The target is a SnoaL-like domain-containing protein from Alphaproteobacteria.

Target sequence: MVRFLDAWARKSVEDIISMVTDDVVLESAFGPDSHGKRFVGKKAFAEGTVRFFDVLKDMSSKDRTYAIMGDKGFTEATRTYTDAAGKRVTVRVCDIFDFRDGKVSSKRAYIKQLTAE

Starting antibody Fv, numbered sequentially along each chain: VH: EVQLQESGPSLVKPSQTLSLTCSVTGDSIDFAFSSWIRKFPGNKLEYMGYILDEEVYSYHPSLKSRISITRDTSKNQYYLQLNSVTTEDTATYYCARRNLRYWGQGTSVTVSS VL: DIVLTQSPATLSVTPGDSVSLSCRASQSVGRGLHWYQQKSHESPRLLIKYTSQSISGIPSRFSGSGSGTDFTLSINSVETEDFGMYFCQQSQNMPFTFGGGTKLEIK

Structure prediction before any mutation:
Amino acid sequence: MVRFLDAWARKSVEDIISMVTDDVVLESAFGPDSHGKRFVGKKAFAEGTVRFFDVLKDMSSKDRTYAIMGDKGFTEATRTYTDAAGKRVTVRVCDIFDFRDGKVSSKRAYIKQLTAE
Amino acid sequence: EVQLQESGPSLVKPSQTLSLTCSVTGDSIDFAFSSWIRKFPGNKLEYMGYILDEEVYSYHPSLKSRISITRDTSKNQYYLQLNSVTTEDTATYYCARRNLRYWGQGTSVTVSS
Amino acid sequence: DIVLTQSPATLSVTPGDSVSLSCRASQSVGRGLHWYQQKSHESPRLLIKYTSQSISGIPSRFSGSGSGTDFTLSINSVETEDFGMYFCQQSQNMPFTFGGGTKLEIK
């Protein structure tokens, strides 16, 4: 998990996909379904990860904490990025991981919803 | 041992298309970035672009209208096509992979009448 | 485009000296800064990835440090085989860019 988070912070897609199972599932914080947009399999995961980094330009994270318990991992962080309208956004995010055979088998992303000021 | 070898013409006339092949041994080109870099006279390096797969690739903005990077996983090769070349495209061309961990030996290409 | 400025342009040293090469980015590249060596008539060779991560087969006298916009490649006790060009490269945003290089030469 720590190596995966480091690869994610570096935005190293190759290192990220080397650490996932062939049947990995990525669930984005956004999308049309209750679980967000889902990417199933290593190919879809890789393609989705590249697009994620392209969309969230200047993305960074700070104050990251994490915990690992058996085959599950959790992380929280403060994410700052530039949205499509050019506005800087700062939100709290959470990712839940499942592991199998020392690799990530799922990553489920959650994000605090910003509401009216 | 991972080895990369560029192949293609060393001389191309202006307005023609430069086509290069990178042959890869010792590593699969699948699920990894495959890149082209060129070095101009005067030691200036330019990252030309990459391909991950047929859905995911990216090119240097100055080349976007005339560059194509493609691959053939069955031959474990990837390719550079640069259209409408000028003398300013004279350079040594390198293929490089795994976030520029592995490099070919480079191939010198001159664009001249 | 992120501009990488390397200094000095040329560094003349005697074998056995320890040296530092600078790379400065026009905007933050996080840790996505890499160092390459290129000797005459050779292809570039990756020395350091992601600011400070070592590469298998590269002598331990090479090390990297820095963050954000200011990065340093250090060579502890330069050997005769180390003379040549050194480039930094950022992988934070496309287009990925290279620095103009530092020539390390014998005094």

All structures and binding effects described here were computed, not measured.

The first mutant was light Q53E, in CDR-L2, where the glutamine only grazed target D6 and R10. Predicted binding held about level, and the starting design remained the current lead. The glutamate packed against R10 and formed a salt bridge with it, but also sat near D6, so attraction and repulsion may have cancelled.

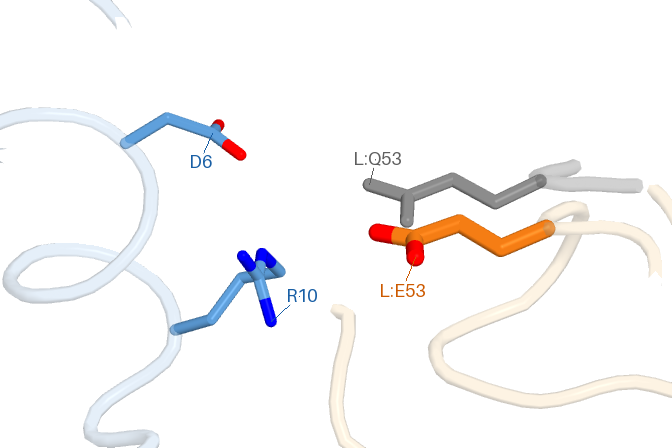
Light Q53E beside target D6 and R10, with the old side chain gray, the new one orange and target residues blue. In every panel, a dashed line is a polar contact in that particular model; the description keeps to bonds found in a majority of the models.

Light G30Q replaced a CDR-L1 glycine that had no lasting contact with the target. I'd call it a predicted winner for binding, and it became the current lead. The glutamine hydrogen-bonded to target K11 and to the backbone of D58 and M59. A long polar side chain probably suited these loops because it could reach partners that glycine could not.

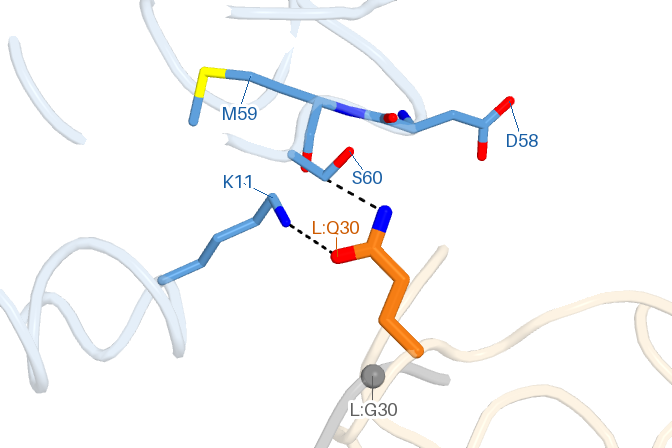
Light G30Q with target K11, D58, M59 and S60.

Heavy N99S shortened a CDR-H3 residue that brushed target S12 and E14. Modelled binding was preserved, and the lead kept its asparagine. The serine hydrogen-bonded to E14 through both backbone and side chain, while neighbouring heavy R98 exchanged its salt bridge with E14 for packing. One polar interaction seemed to have been traded for another.

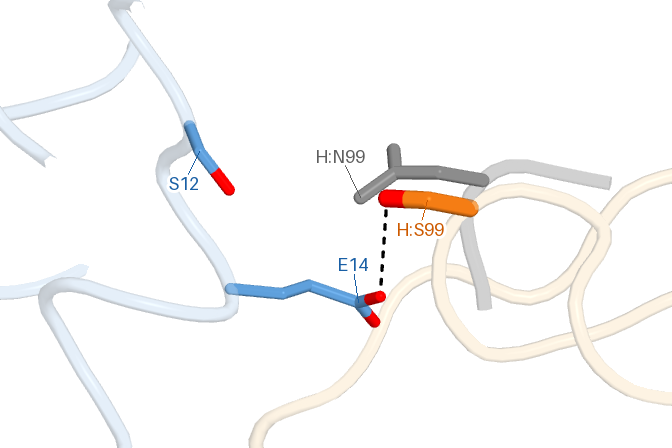
Heavy N99S with target S12 and E14.

The next mutant combined heavy A32L/R98Y with light Y50L. Heavy A32 in CDR-H1 had skimmed target E14, heavy R98 had a salt bridge to it, and light Y50 in CDR-L2 lay against R10 and S12. Predicted binding worsened sharply, and the mutant was dropped. No reliable bound structure emerged. Losing a charge pair and an aromatic contact together was a plausible cause, but no single substitution could be blamed.

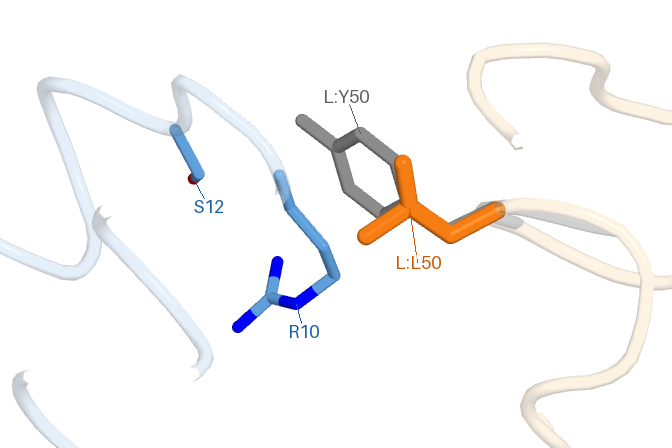
Light Y50L overlaid on the earlier design's pose, with target R10 and S12.

Heavy F33H changed a CDR-H1 phenylalanine that packed against target V13, E14 and V50 and hydrogen-bonded to E14 through its backbone. I'd call this a clear loser for predicted binding, by a large margin, and it was not kept. The complex could not be modelled with confidence. Histidine is also a ring, but its polarity probably fitted poorly beside two helical valines.

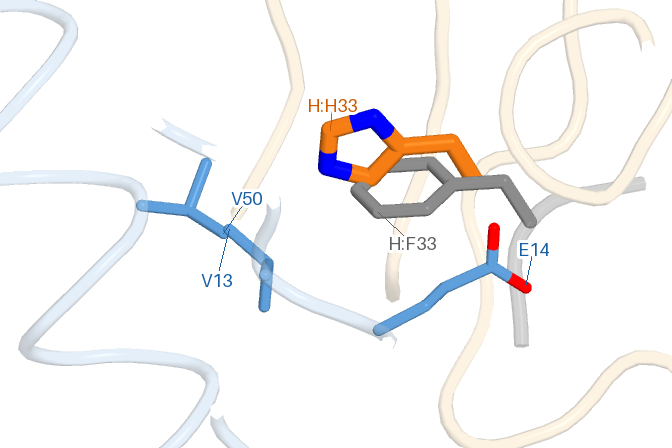
Heavy F33H with target V13, E14 and V50.

Heavy E55L, in CDR-H2, replaced a glutamate that rested on target E47 and made a backbone hydrogen bond to R51. Computed binding was greatly diminished, so the lead stood. There was no dependable pose to inspect, and the old contacts did not explain the loss. A hydrophobic side chain may have been unwelcome on this highly charged stretch of the target.

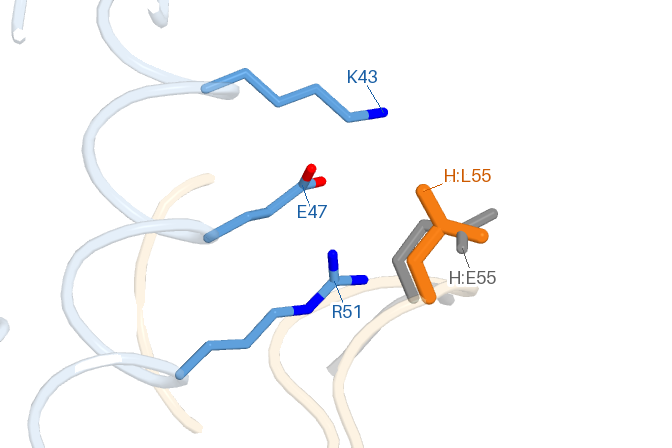
Heavy E55L with target K43, E47 and R51.

Heavy A32K was then combined with light G32L/Q53E. Heavy A32 had little contact with target E14, light G32 in CDR-L1 had no steady partner, and light Q53 now leaned on R10. Predicted binding improved greatly, and all three substitutions entered the current lead.

Heavy K32 packed on E14, light L32 lay against R10 and K11, and light E53 formed a salt bridge with R10. Light Q27, Q30 and Q92 gained contacts with target D58, S60 and K11, respectively. Meanwhile, heavy E55 lost its bond to R51, light Q30 its bond to K11, and light Y50 its packing on S12. Leucine plausibly filled empty space along the aliphatic stems of R10 and K11, but the credit belonged to the set, especially as Q53E alone had been neutral.

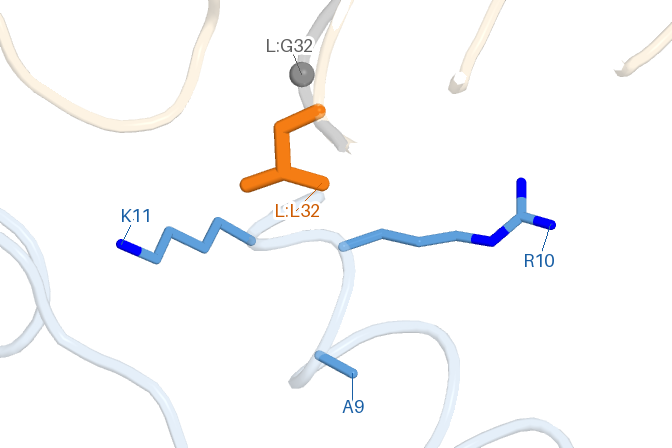
Light G32L with target A9, R10 and K11.

Light L32M altered the leucine now lying against target R10 and K11. I'd call it a loser for modelled binding, and leucine stayed. Methionine touched the same residues, but the recently gained contacts of light Q27, Q30 and Q92 disappeared. The branched, less flexible leucine may have held the surrounding loops in better register.

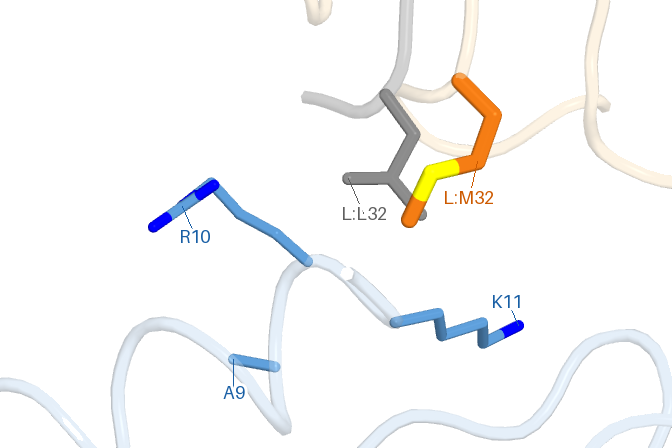
Light L32M with target A9, R10 and K11.

Heavy F33L returned to the phenylalanine that sat on target V13, E14 and V50. Predicted binding was enhanced, and this mutant became the current lead. Leucine itself made only a glancing contact with V50, while heavy L52 in CDR-H2 began packing on A46. The contacts did not fully explain the gain. Taken with the histidine result, it suggested that nonpolar character mattered more here than a ring, and that a smaller residue let its neighbours settle.

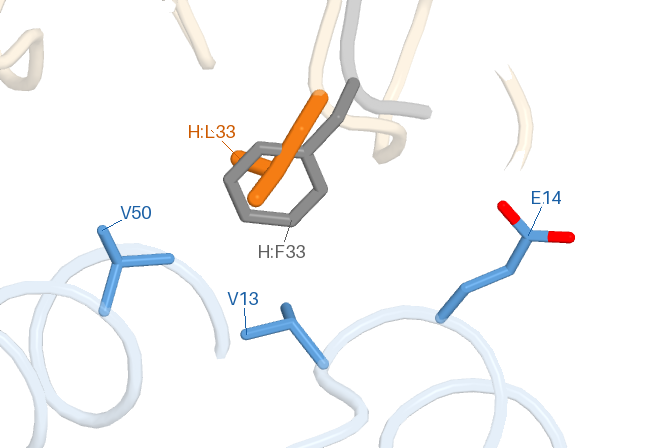
Heavy F33L with target V13, E14 and V50.

Heavy D53N came together with light L32N/S91N. Heavy D53 in CDR-H2 had a salt bridge to target K43 and packed against the like-charged E47. Light L32 covered R10 and K11, and light S91 in CDR-L3 grazed K11. Computed binding worsened greatly, and none of the three was retained.

Heavy N53 hydrogen-bonded to E47 but lost the salt bridge, light N32 traded its packing for a bond to the R10 backbone, and light N91 found no stable partner. Light E53 also lost its bridge to R10, and light Q92 a hydrogen bond to K11. The new hydrogen bonds apparently could not replace the charge pairs and packing, though the individual costs were unresolved.

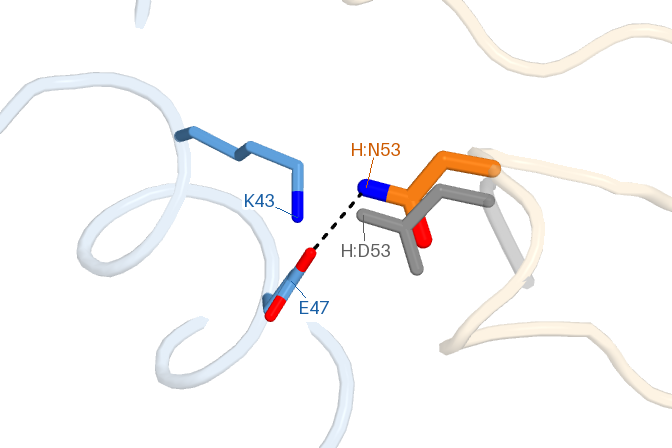
Heavy D53N with target K43 and E47.

Heavy V56W enlarged a CDR-H2 valine that packed on target E47 and V50. For predicted binding I'd call it a severe loser, and valine was kept. Modelling gave no trustworthy complex. Valine already lay against the target helix, which probably left too little room for tryptophan.

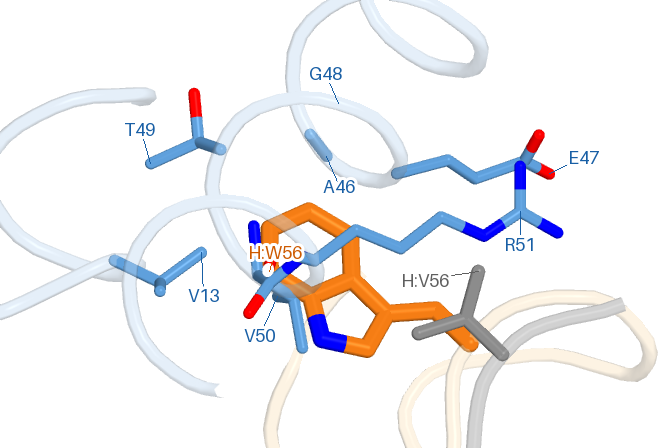
Heavy V56W overlaid on the earlier design's pose, with target V13 and A46 through R51.

Heavy E55D shortened the glutamate, whose contact at this stage was a backbone hydrogen bond to target R51. Modelled binding was enhanced, and the substitution joined the current lead. Aspartate packed on K43 and formed a salt bridge with it. Heavy D53 also packed on K43 and no longer sat close to the charge of E47, heavy L33 met E14, and heavy L52 shifted from A46 to V13. The shorter acid seemed to draw the loop toward the lysine and away from repulsion.

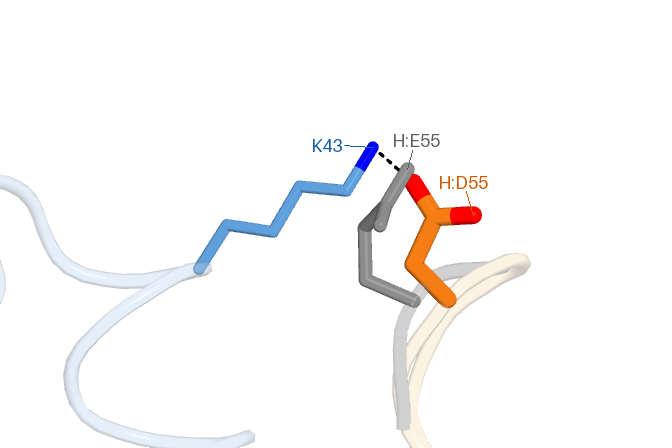
Heavy E55D with target K43, the old binder overlaid on the new pose.

Heavy D55L was paired with light E53D/N93L. Heavy D55 and light E53 had salt bridges to target K43 and R10, respectively, while light N93 in CDR-L3 packed on K57 and hydrogen-bonded to the side chain and backbone of D58. Predicted binding worsened steeply, leaving the lead unchanged.

Both bridges vanished: heavy L55 made only a backbone bond to R51, and light D53 was apparently too short to reach R10. Light L93 packed on K57 and D58 without the hydrogen bonds. Heavy D53 moved back near E47, and heavy L33 lost hold of E14. Blame could not be divided, although leucine at heavy 55 had also fared badly alone.

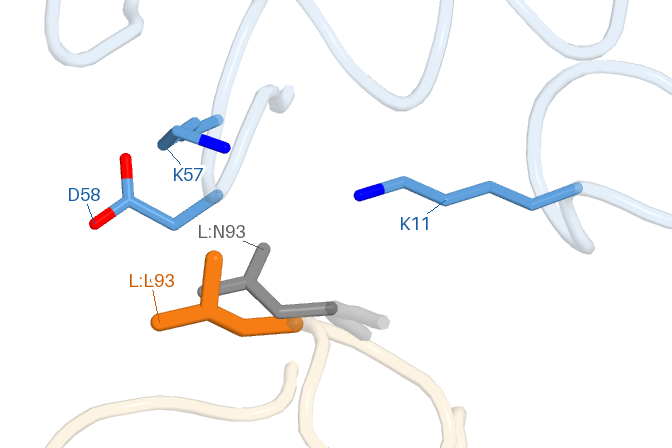
Light N93L with target K11, K57 and D58.

Heavy Y50F/L52I with light S91A made three conservative changes. In CDR-H2, heavy Y50 packed on target V50 and heavy L52 on V13, while light S91 only brushed K11. I'd call the combination neutral for predicted binding, and it was not adopted. Phenylalanine kept V50, isoleucine moved to I17, and alanine still grazed K11. Heavy R98 lost its contacts with E14, and heavy N99 its hydrogen bond to S12. Preserved hydrophobic packing may have made those losses tolerable.

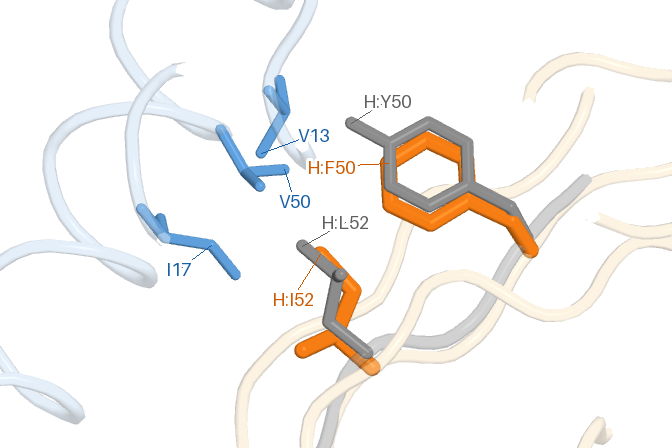
Heavy Y50F/L52I with target V13, I17 and V50.

Heavy Y50L removed the aromatic ring that lay on target V50. Computed binding was diminished, and tyrosine stayed. Leucine made no sustained contact, heavy L52 slid from V13 to A46, and heavy R98 stopped packing on E14. New contacts from heavy L33 to V13 and from light Y50 to the R10 backbone did not compensate. Since phenylalanine had kept the V50 contact, the ring's reach probably mattered more than the hydroxyl.

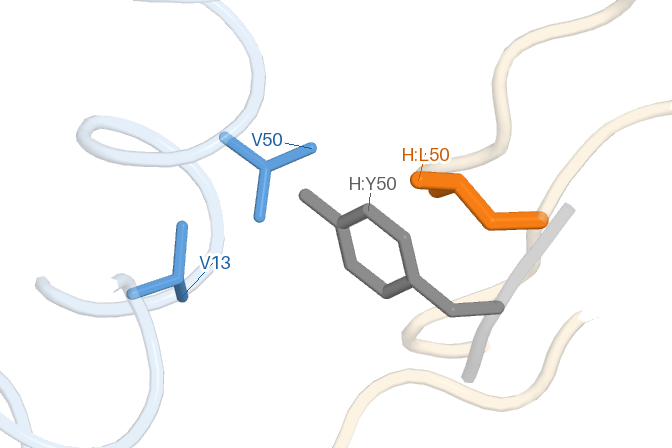
Heavy Y50L with target V13 and V50.

The best design overall carried heavy A32K/F33L/E55D and light G30Q/G32L/Q53E. It was predicted to bind far better than the start, with a confidently modelled interface.

Final sequence: VH: EVQLQESGPSLVKPSQTLSLTCSVTGDSIDFKLSSWIRKFPGNKLEYMGYILDEDVYSYHPSLKSRISITRDTSKNQYYLQLNSVTTEDTATYYCARRNLRYWGQGTSVTVSS VL: DIVLTQSPATLSVTPGDSVSLSCRASQSVQRLLHWYQQKSHESPRLLIKYTSESISGIPSRFSGSGSGTDFTLSINSVETEDFGMYFCQQSQNMPFTFGGGTKLEIK

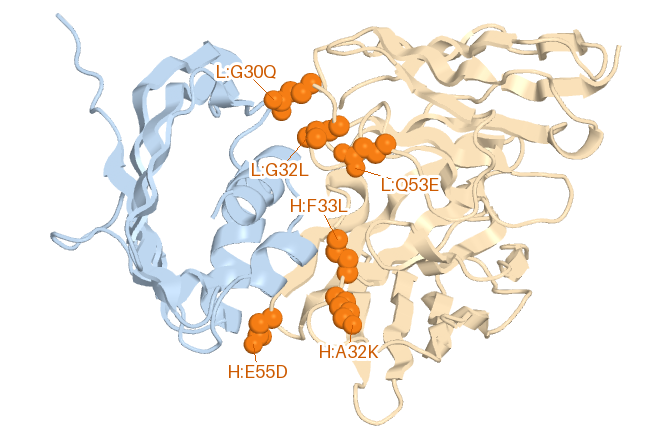
The whole final complex, with the target pale blue, the binder pale orange and side chains that differ from the start as orange spheres.

For this target, the predictions favored closely fitted nonpolar residues over the helical patch around V13, A46 and V50: leucine at heavy 33, a ring at heavy 50, an aliphatic residue at heavy 52 and a small valine at heavy 56. Around that patch they favored complementary charges, with aspartates at heavy 53 and 55 for target K43 and glutamate at light 53 for R10. Heavy K32 and R98 flanked target E14, though the R98 salt bridge could be lost at little predicted cost. On the light chain, L32 suited the stems of target R10 and K11, while polar Q27, Q30, Q92 and N93 engaged the K57–M59 loop.

The predictions disfavored histidine at heavy 33, tryptophan at heavy 56, leucine at heavy 50 or 55, and methionine at light 32. Combinations that removed the acids paired with target K43 and R10, or shortened the one reaching R10, also fared poorly.